The target is UPF0235 protein DEO34_05110, from Gammaproteobacteria.

Target sequence: MSVRNIQFSLRPRIIKEFFALHKNGDELPVWLIWKHEGWLVQLAIRSGARETRADGVLNDRLKLFVKAPPIEGRANQTIIAAIAEAVDTTRSGVQLVSGLKSKQKSVRIELPREAGMRLSQQLASIGH

Starting nanobody, numbered sequentially along the chain: QVQLVESGGGLVQAGGSLRLACIASGRTDSIDRVAWFRQAPGKEREFVAAIGWVLGRTYYGESVKGRFTISRDNAKNTVYLQMNRLKPEDTAVYFCAAAEGYGLRPPDPAAYAFWGQGTQVTVSS

Predicted structure:
């Protein structure tokens, strides 16, 4: 079923809900990818911030300011805890899978495929 | 491991205000969420409000939304519940509770492993 046909027959709000019901991952930001039975989140990190918050997109990654001292491992712990809080899941369900010592990090979230739209909204609004 | 002590309860007239405090001690670095629950005589324990320890995300029970404000001071390991426009229906023992994870929903009492002893709030007509 094409998106064009639905748009002509449905109100805008219903069209948005129809997309969410019929396609997992459709209309998701490029930094949120369904992969290997979990969600992969591509991040651009800036540590040493006053508050942990998302700040739009940088180079196809979710830009995330992180309130942590510039001590190895502390920023990563804060990122995991903040994401777990933002999406209402366990810390063990959130894993740093690449970028241990890099400002370009990838995090895996163990949540169902249908959570994608909710996750994109929750992650983009961290700290707001 | 984690001890929680509530304070600030008491007797207040309807329309008045109270501020409850929950002071956490022990292994507080494992706390991820703190909540207030309340229980009136003969009733089930009711979720009041919760706050996340890292981001400060807040959650409110429908009956208190707009009247109560939960906040935290992580430097003091303290969570506050500001209760405004109090009603006789708010009369209850208020419990502070702490969770070591975010996996269960904030209103679910099973999410919370540590509980305070409670503080009485009585709102008179």

All structures and binding effects described here were computed, and none was measured.

## Round 1: R33Y and Y102A

In the starting design, the first template, Arg33 in CDR1 formed a salt bridge with target Asp88. Tyr102 in CDR3 lay against target Ala84, Glu85, Asp88 and Thr89 and hydrogen-bonded to Glu85. The predicted outcome of changing both was a loss against the template. The variant could not be placed reliably on the target. Removing either the charge pair or the ring may have been responsible.

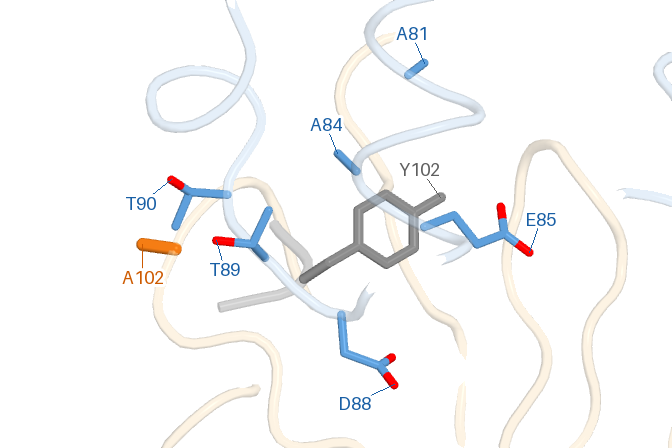
Y102A overlaid on the earlier pose near target Ala84, Glu85 and Asp88, with the old side chain gray, the new one orange and target residues blue. Each close-up shows one of several predicted models, with close polar atoms joined by dashes; the text goes by what most predictions agree on, which may be fewer bonds.

## Round 2: G103Y

Gly103 in CDR3 only grazed target Asp88, Thr89 and Thr90. With G103Y, the nanobody was expected to bind less tightly than the template. No dependable pose emerged. A tyrosine may have been too bulky here, or the loop may have needed glycine's flexibility.

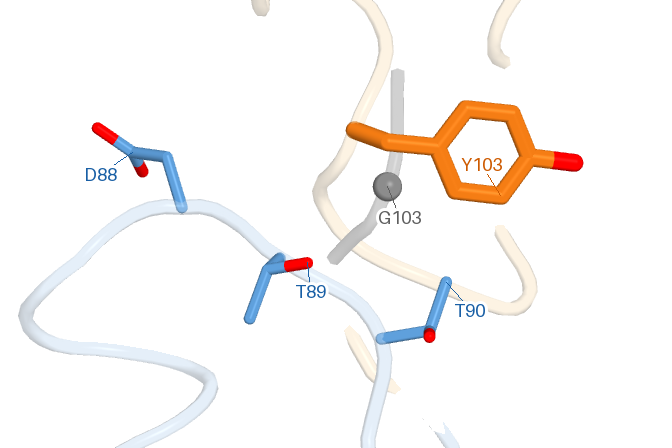
G103Y beside target Asp88, Thr89 and Thr90.

## Round 3: Y102F

This change removed only the hydroxyl of Tyr102, which contacted target Ala84, Glu85, Asp88 and Thr89. There was reason to expect binding neither stronger nor weaker, and the template stayed. Phe102 rested on Glu85 alone, without the hydrogen bond, suggesting that the hydroxyl added little.

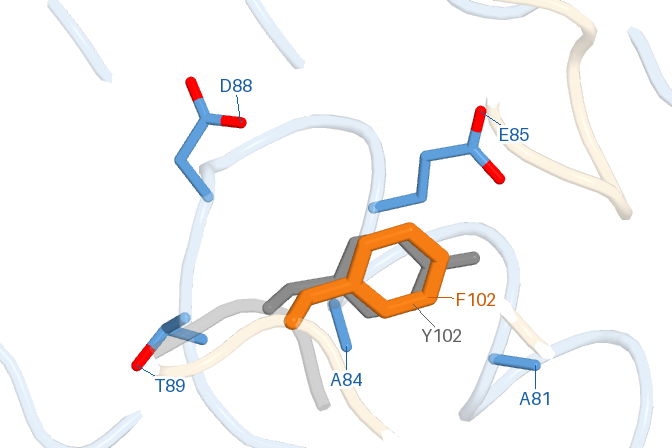
Y102F near target Ala84, Glu85, Asp88 and Thr89.

## Round 4: D32S

Asp32 in CDR1 formed a salt bridge with target Arg91. Relative to the template, D32S was a predicted loss. The variant's position on the target was uncertain. Serine is short and neutral, so the missing charge pair was the likely cause.

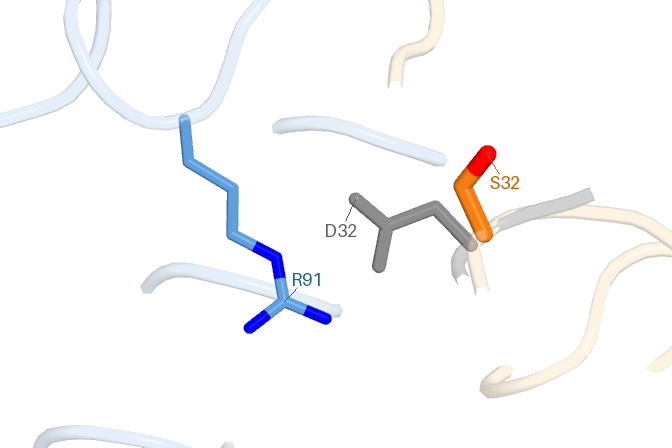
D32S opposite target Arg91.

## Round 5: L55F

Leu55 in CDR2 nestled among target Thr52, Ala82, Glu85, Ala86 and Ile126, and its backbone hydrogen-bonded to Glu85. The L55F variant was predicted to bind far less tightly than the template. It had no trustworthy pose. Phenylalanine is also hydrophobic, but its rigid ring probably fitted this largely nonpolar pocket poorly.

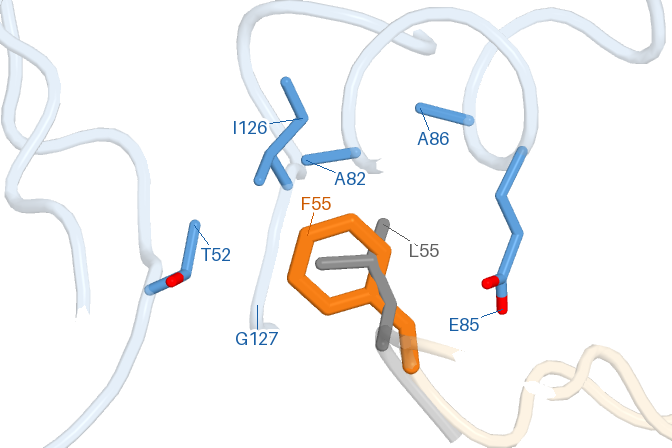
L55F among target Thr52, Ala82, Glu85, Ala86 and Ile126.

## Round 6: L55M and R57K

Both changes fell in CDR2, where Leu55 filled the pocket by target Ala82 and Ile126. Arg57 formed a salt bridge with target Asp88 and hydrogen bonds to the backbone of Glu85 and Ala86, while its own backbone bonded to Glu85. The pair was expected to weaken binding. No reliable complex was obtained, and this round alone could not separate the two effects.

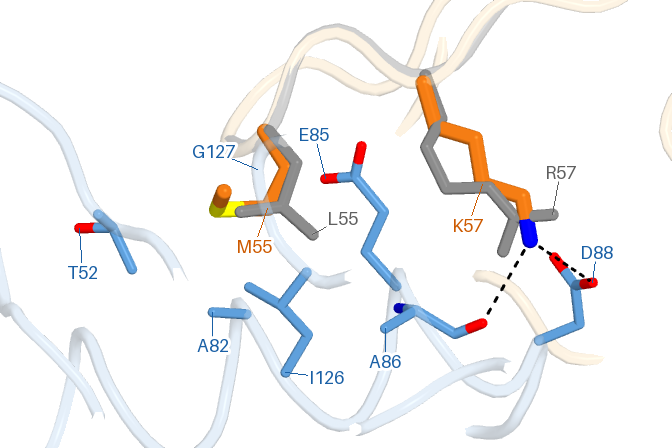
L55M and R57K near target Ala82, Glu85, Ala86, Asp88 and Ile126.

## Round 7: R57K

Arg57, which engaged target Glu85, Ala86 and Asp88, was now changed alone. The computed outcome was a gain, and R57K entered the template. Lys57 kept the salt bridge, its own backbone bond to Glu85 and the bond to the Ala86 backbone. It traded the bond to the Glu85 backbone for packing against that residue, while binder Tyr102 lost contact with target Thr89. The slimmer lysine may have fitted better while preserving the charge. The result also implicated L55M in the previous round's loss.

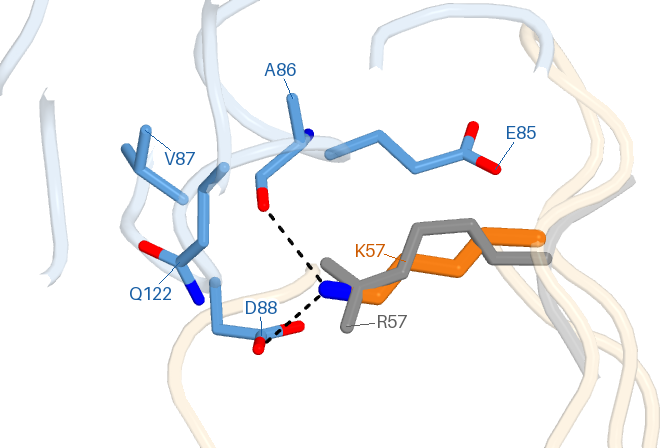
R57K beside target Glu85, Ala86 and Asp88.

## Round 8: R105P

Arg105 in CDR3 had no lasting contact with the target. The R105P variant was predicted to bind about as tightly as the template and was not kept. Pro105 also stayed clear of the target, although binder Tyr102 regained target Thr89. The position seemed to need neither a charge nor a flexible backbone.

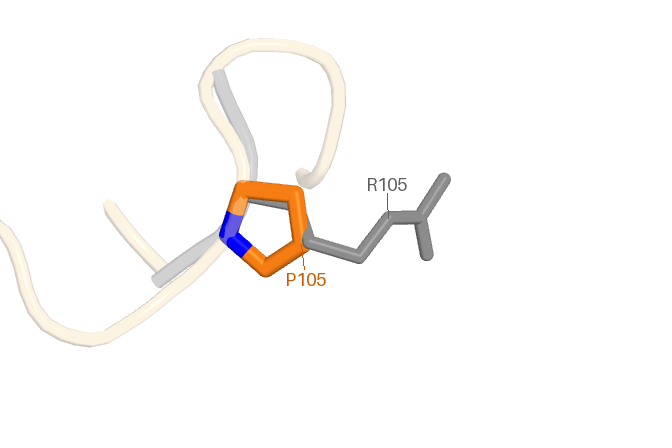
R105P, with no target residue close enough to draw.

## Round 9: L55Q

Leu55 still occupied the pocket between target Thr52, Ala82, Glu85, Ala86 and Ile126. There was reason to expect that L55Q made binding much weaker. The variant lacked a credible pose. Glutamine is near leucine in size, but burying its polar amide among alanines and isoleucine was probably costly.

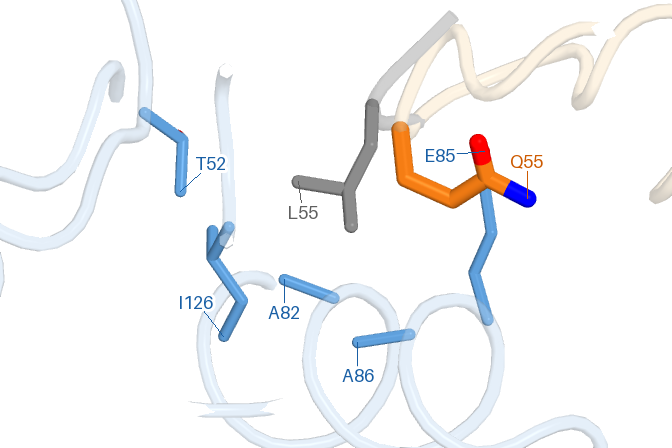
L55Q overlaid on the earlier pose among target Thr52, Ala82, Glu85, Ala86 and Ile126.

## Round 10: Y59A

Tyr59 in CDR2 hydrogen-bonded to target Asp88. Against the template, Y59A was a wash in the predictions, so tyrosine stayed. Ala59 made no persistent contact. The bond appeared dispensable, perhaps because binder Arg33 and Lys57 already held Asp88.

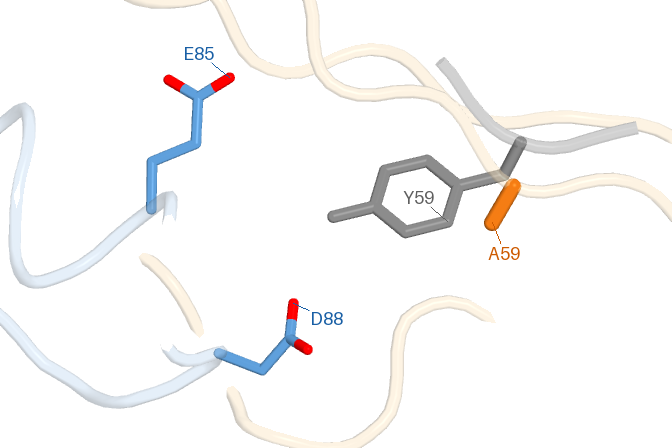
Y59A near target Glu85 and Asp88.

## Round 11: G101N and Y102F

Gly101 in CDR3 had no regular target contact, while Tyr102 lay on target Ala84 and Glu85 and hydrogen-bonded to the latter. With both changes, the nanobody was expected to bind far more tightly, and it became the template. Asn101 brushed target Thr90, and Phe102 kept the packing without the hydrogen bond. Y102F had been neutral on the starting design, which pointed to G101N or the combination, but G101N was never tried alone. So light a new contact did not explain so large a gain.

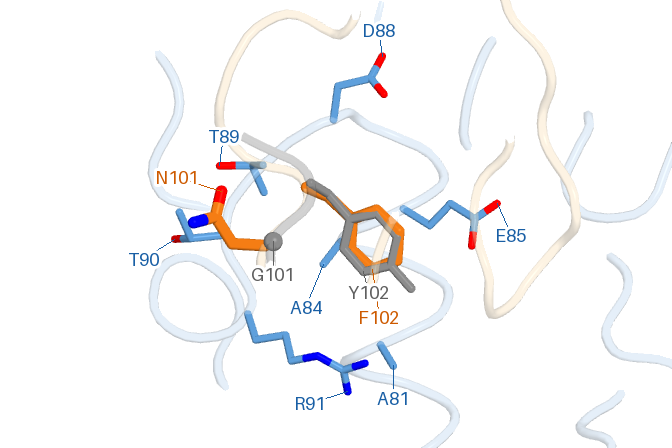
G101N and Y102F near target Ala84, Glu85 and Thr90.

## Round 12: F102A

The ring of Phe102 covered target Ala84 and Glu85. Trimming it to alanine was predicted to weaken binding. Ala102 only skimmed Ala84, Glu85, Asp88 and Thr89, presumably because a methyl group could not replace the ring's broad surface.

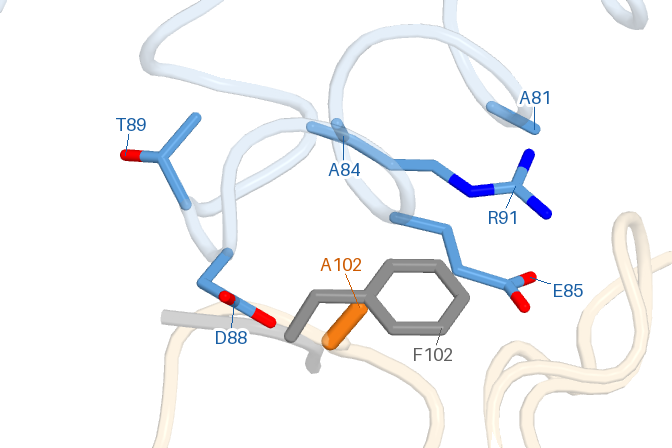
F102A near target Ala84, Glu85, Asp88 and Thr89.

## Round 13: F102Q

Phe102, still resting on target Ala84 and Glu85, was changed to glutamine. The modelled outcome was a loss relative to the template. Gln102 reached Glu85 but not Ala84, and binder Arg33 lost its salt bridge with target Asp88. A flexible polar chain seemed a poor substitute for a flat ring.

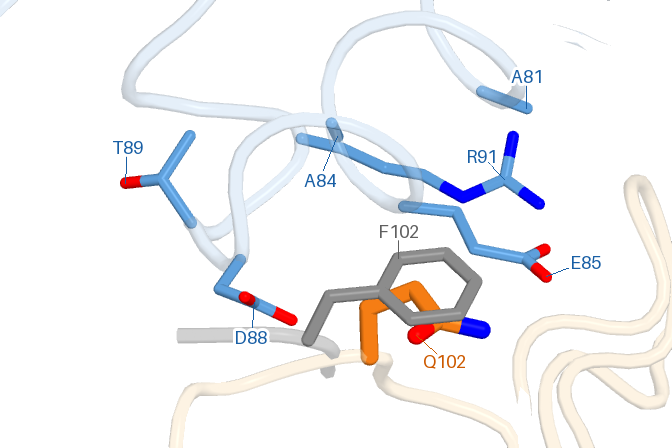
F102Q near target Ala84, Glu85 and Asp88.

## Round 14: L104G

Leu104 in CDR3 made no sustained contact with the target. The L104G variant was expected to bind more tightly than the template and replaced it. Gly104 made no such contact either, so the contacts offered no explanation. Glycine may have let the loop settle more comfortably.

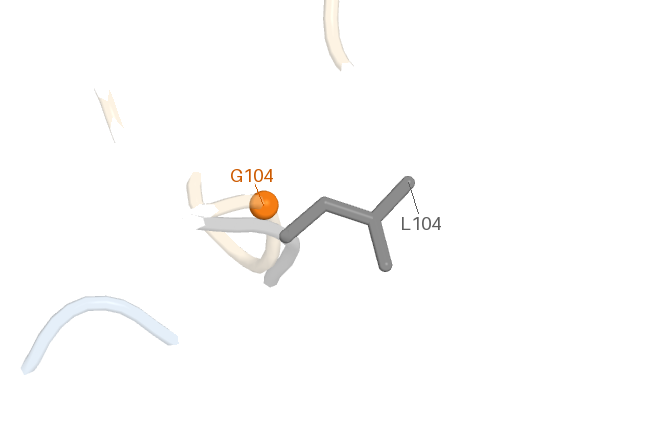
L104G, with no target residue within drawing range.

## Round 15: D32Y and L55Y

Asp32 paired with target Arg91, and Leu55 sat in the pocket by target Ala82 and Ile126. There was reason to expect that two tyrosines here made binding much weaker. No convincing pose was found. Losing the salt bridge and crowding the pocket both fitted earlier rounds, but their shares could not be separated.

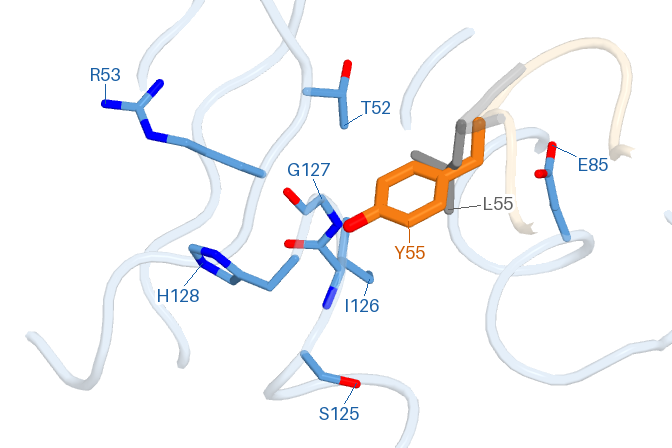
L55Y overlaid on the earlier pose near target Thr52, Glu85 and Ile126.

## Round 16: G52A and F102N

Gly52 in CDR2 lightly touched target Glu85, and Phe102 lay across Ala84 and Glu85. The predicted outcome for the pair was a large loss against the template. The binding pose was unresolved. Asparagine lacked the ring, and an added methyl may have crowded Glu85, but neither change was tested alone.

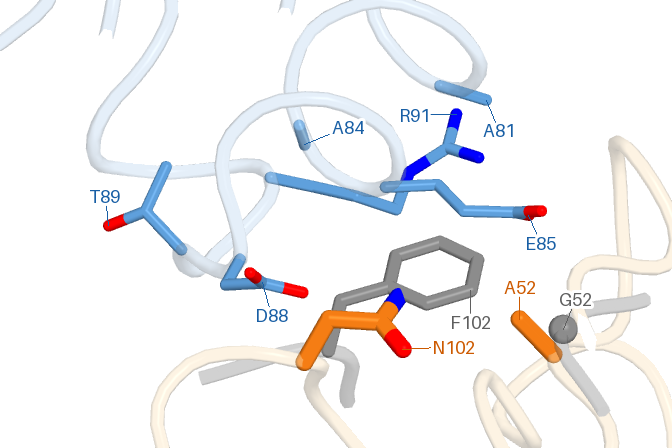
G52A and F102N near target Ala84 and Glu85.

## The final design and the target's preferences

The best design carried R57K, G101N, Y102F and L104G. It was predicted to bind far better than the starting nanobody, with a confidently modelled interface in which Asn101 now sat against target Thr90.

Final sequence: QVQLVESGGGLVQAGGSLRLACIASGRTDSIDRVAWFRQAPGKEREFVAAIGWVLGKTYYGESVKGRFTISRDNAKNTVYLQMNRLKPEDTAVYFCAAAENFGGRPPDPAAYAFWGQGTQVTVSS

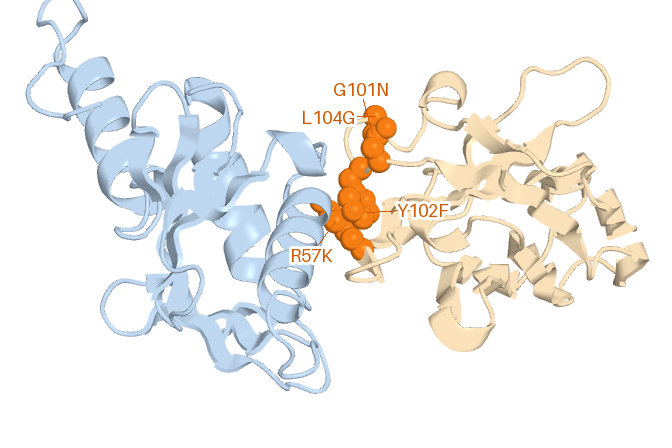
The final complex, with the target pale blue, the nanobody pale orange and side chains that differ from the start as orange spheres.

The predictions favored a CDR2 that gripped target Glu85 through the backbone of binder residues 54 to 57, with Val54 on target Ala81 and Ala82. The neighbouring pocket called for leucine at binder position 55, where aromatic, polar and even methionine replacements appeared only in poorer designs. Position 102 needed an aromatic ring over target Ala84 and Glu85, with the hydroxyl optional and small or polar substitutes best avoided.

The favored designs also matched the target's charges, with Asp32 facing target Arg91 and with Arg33 and Lys57 facing target Asp88. Lysine outdid arginine at 57, whereas Arg33 was never changed alone. In CDR3, the predictions favored Asn101 alongside Phe102, glycine over tyrosine at 103 and glycine over leucine at 104. Binder positions 59 and 105 tolerated the one change tried at each.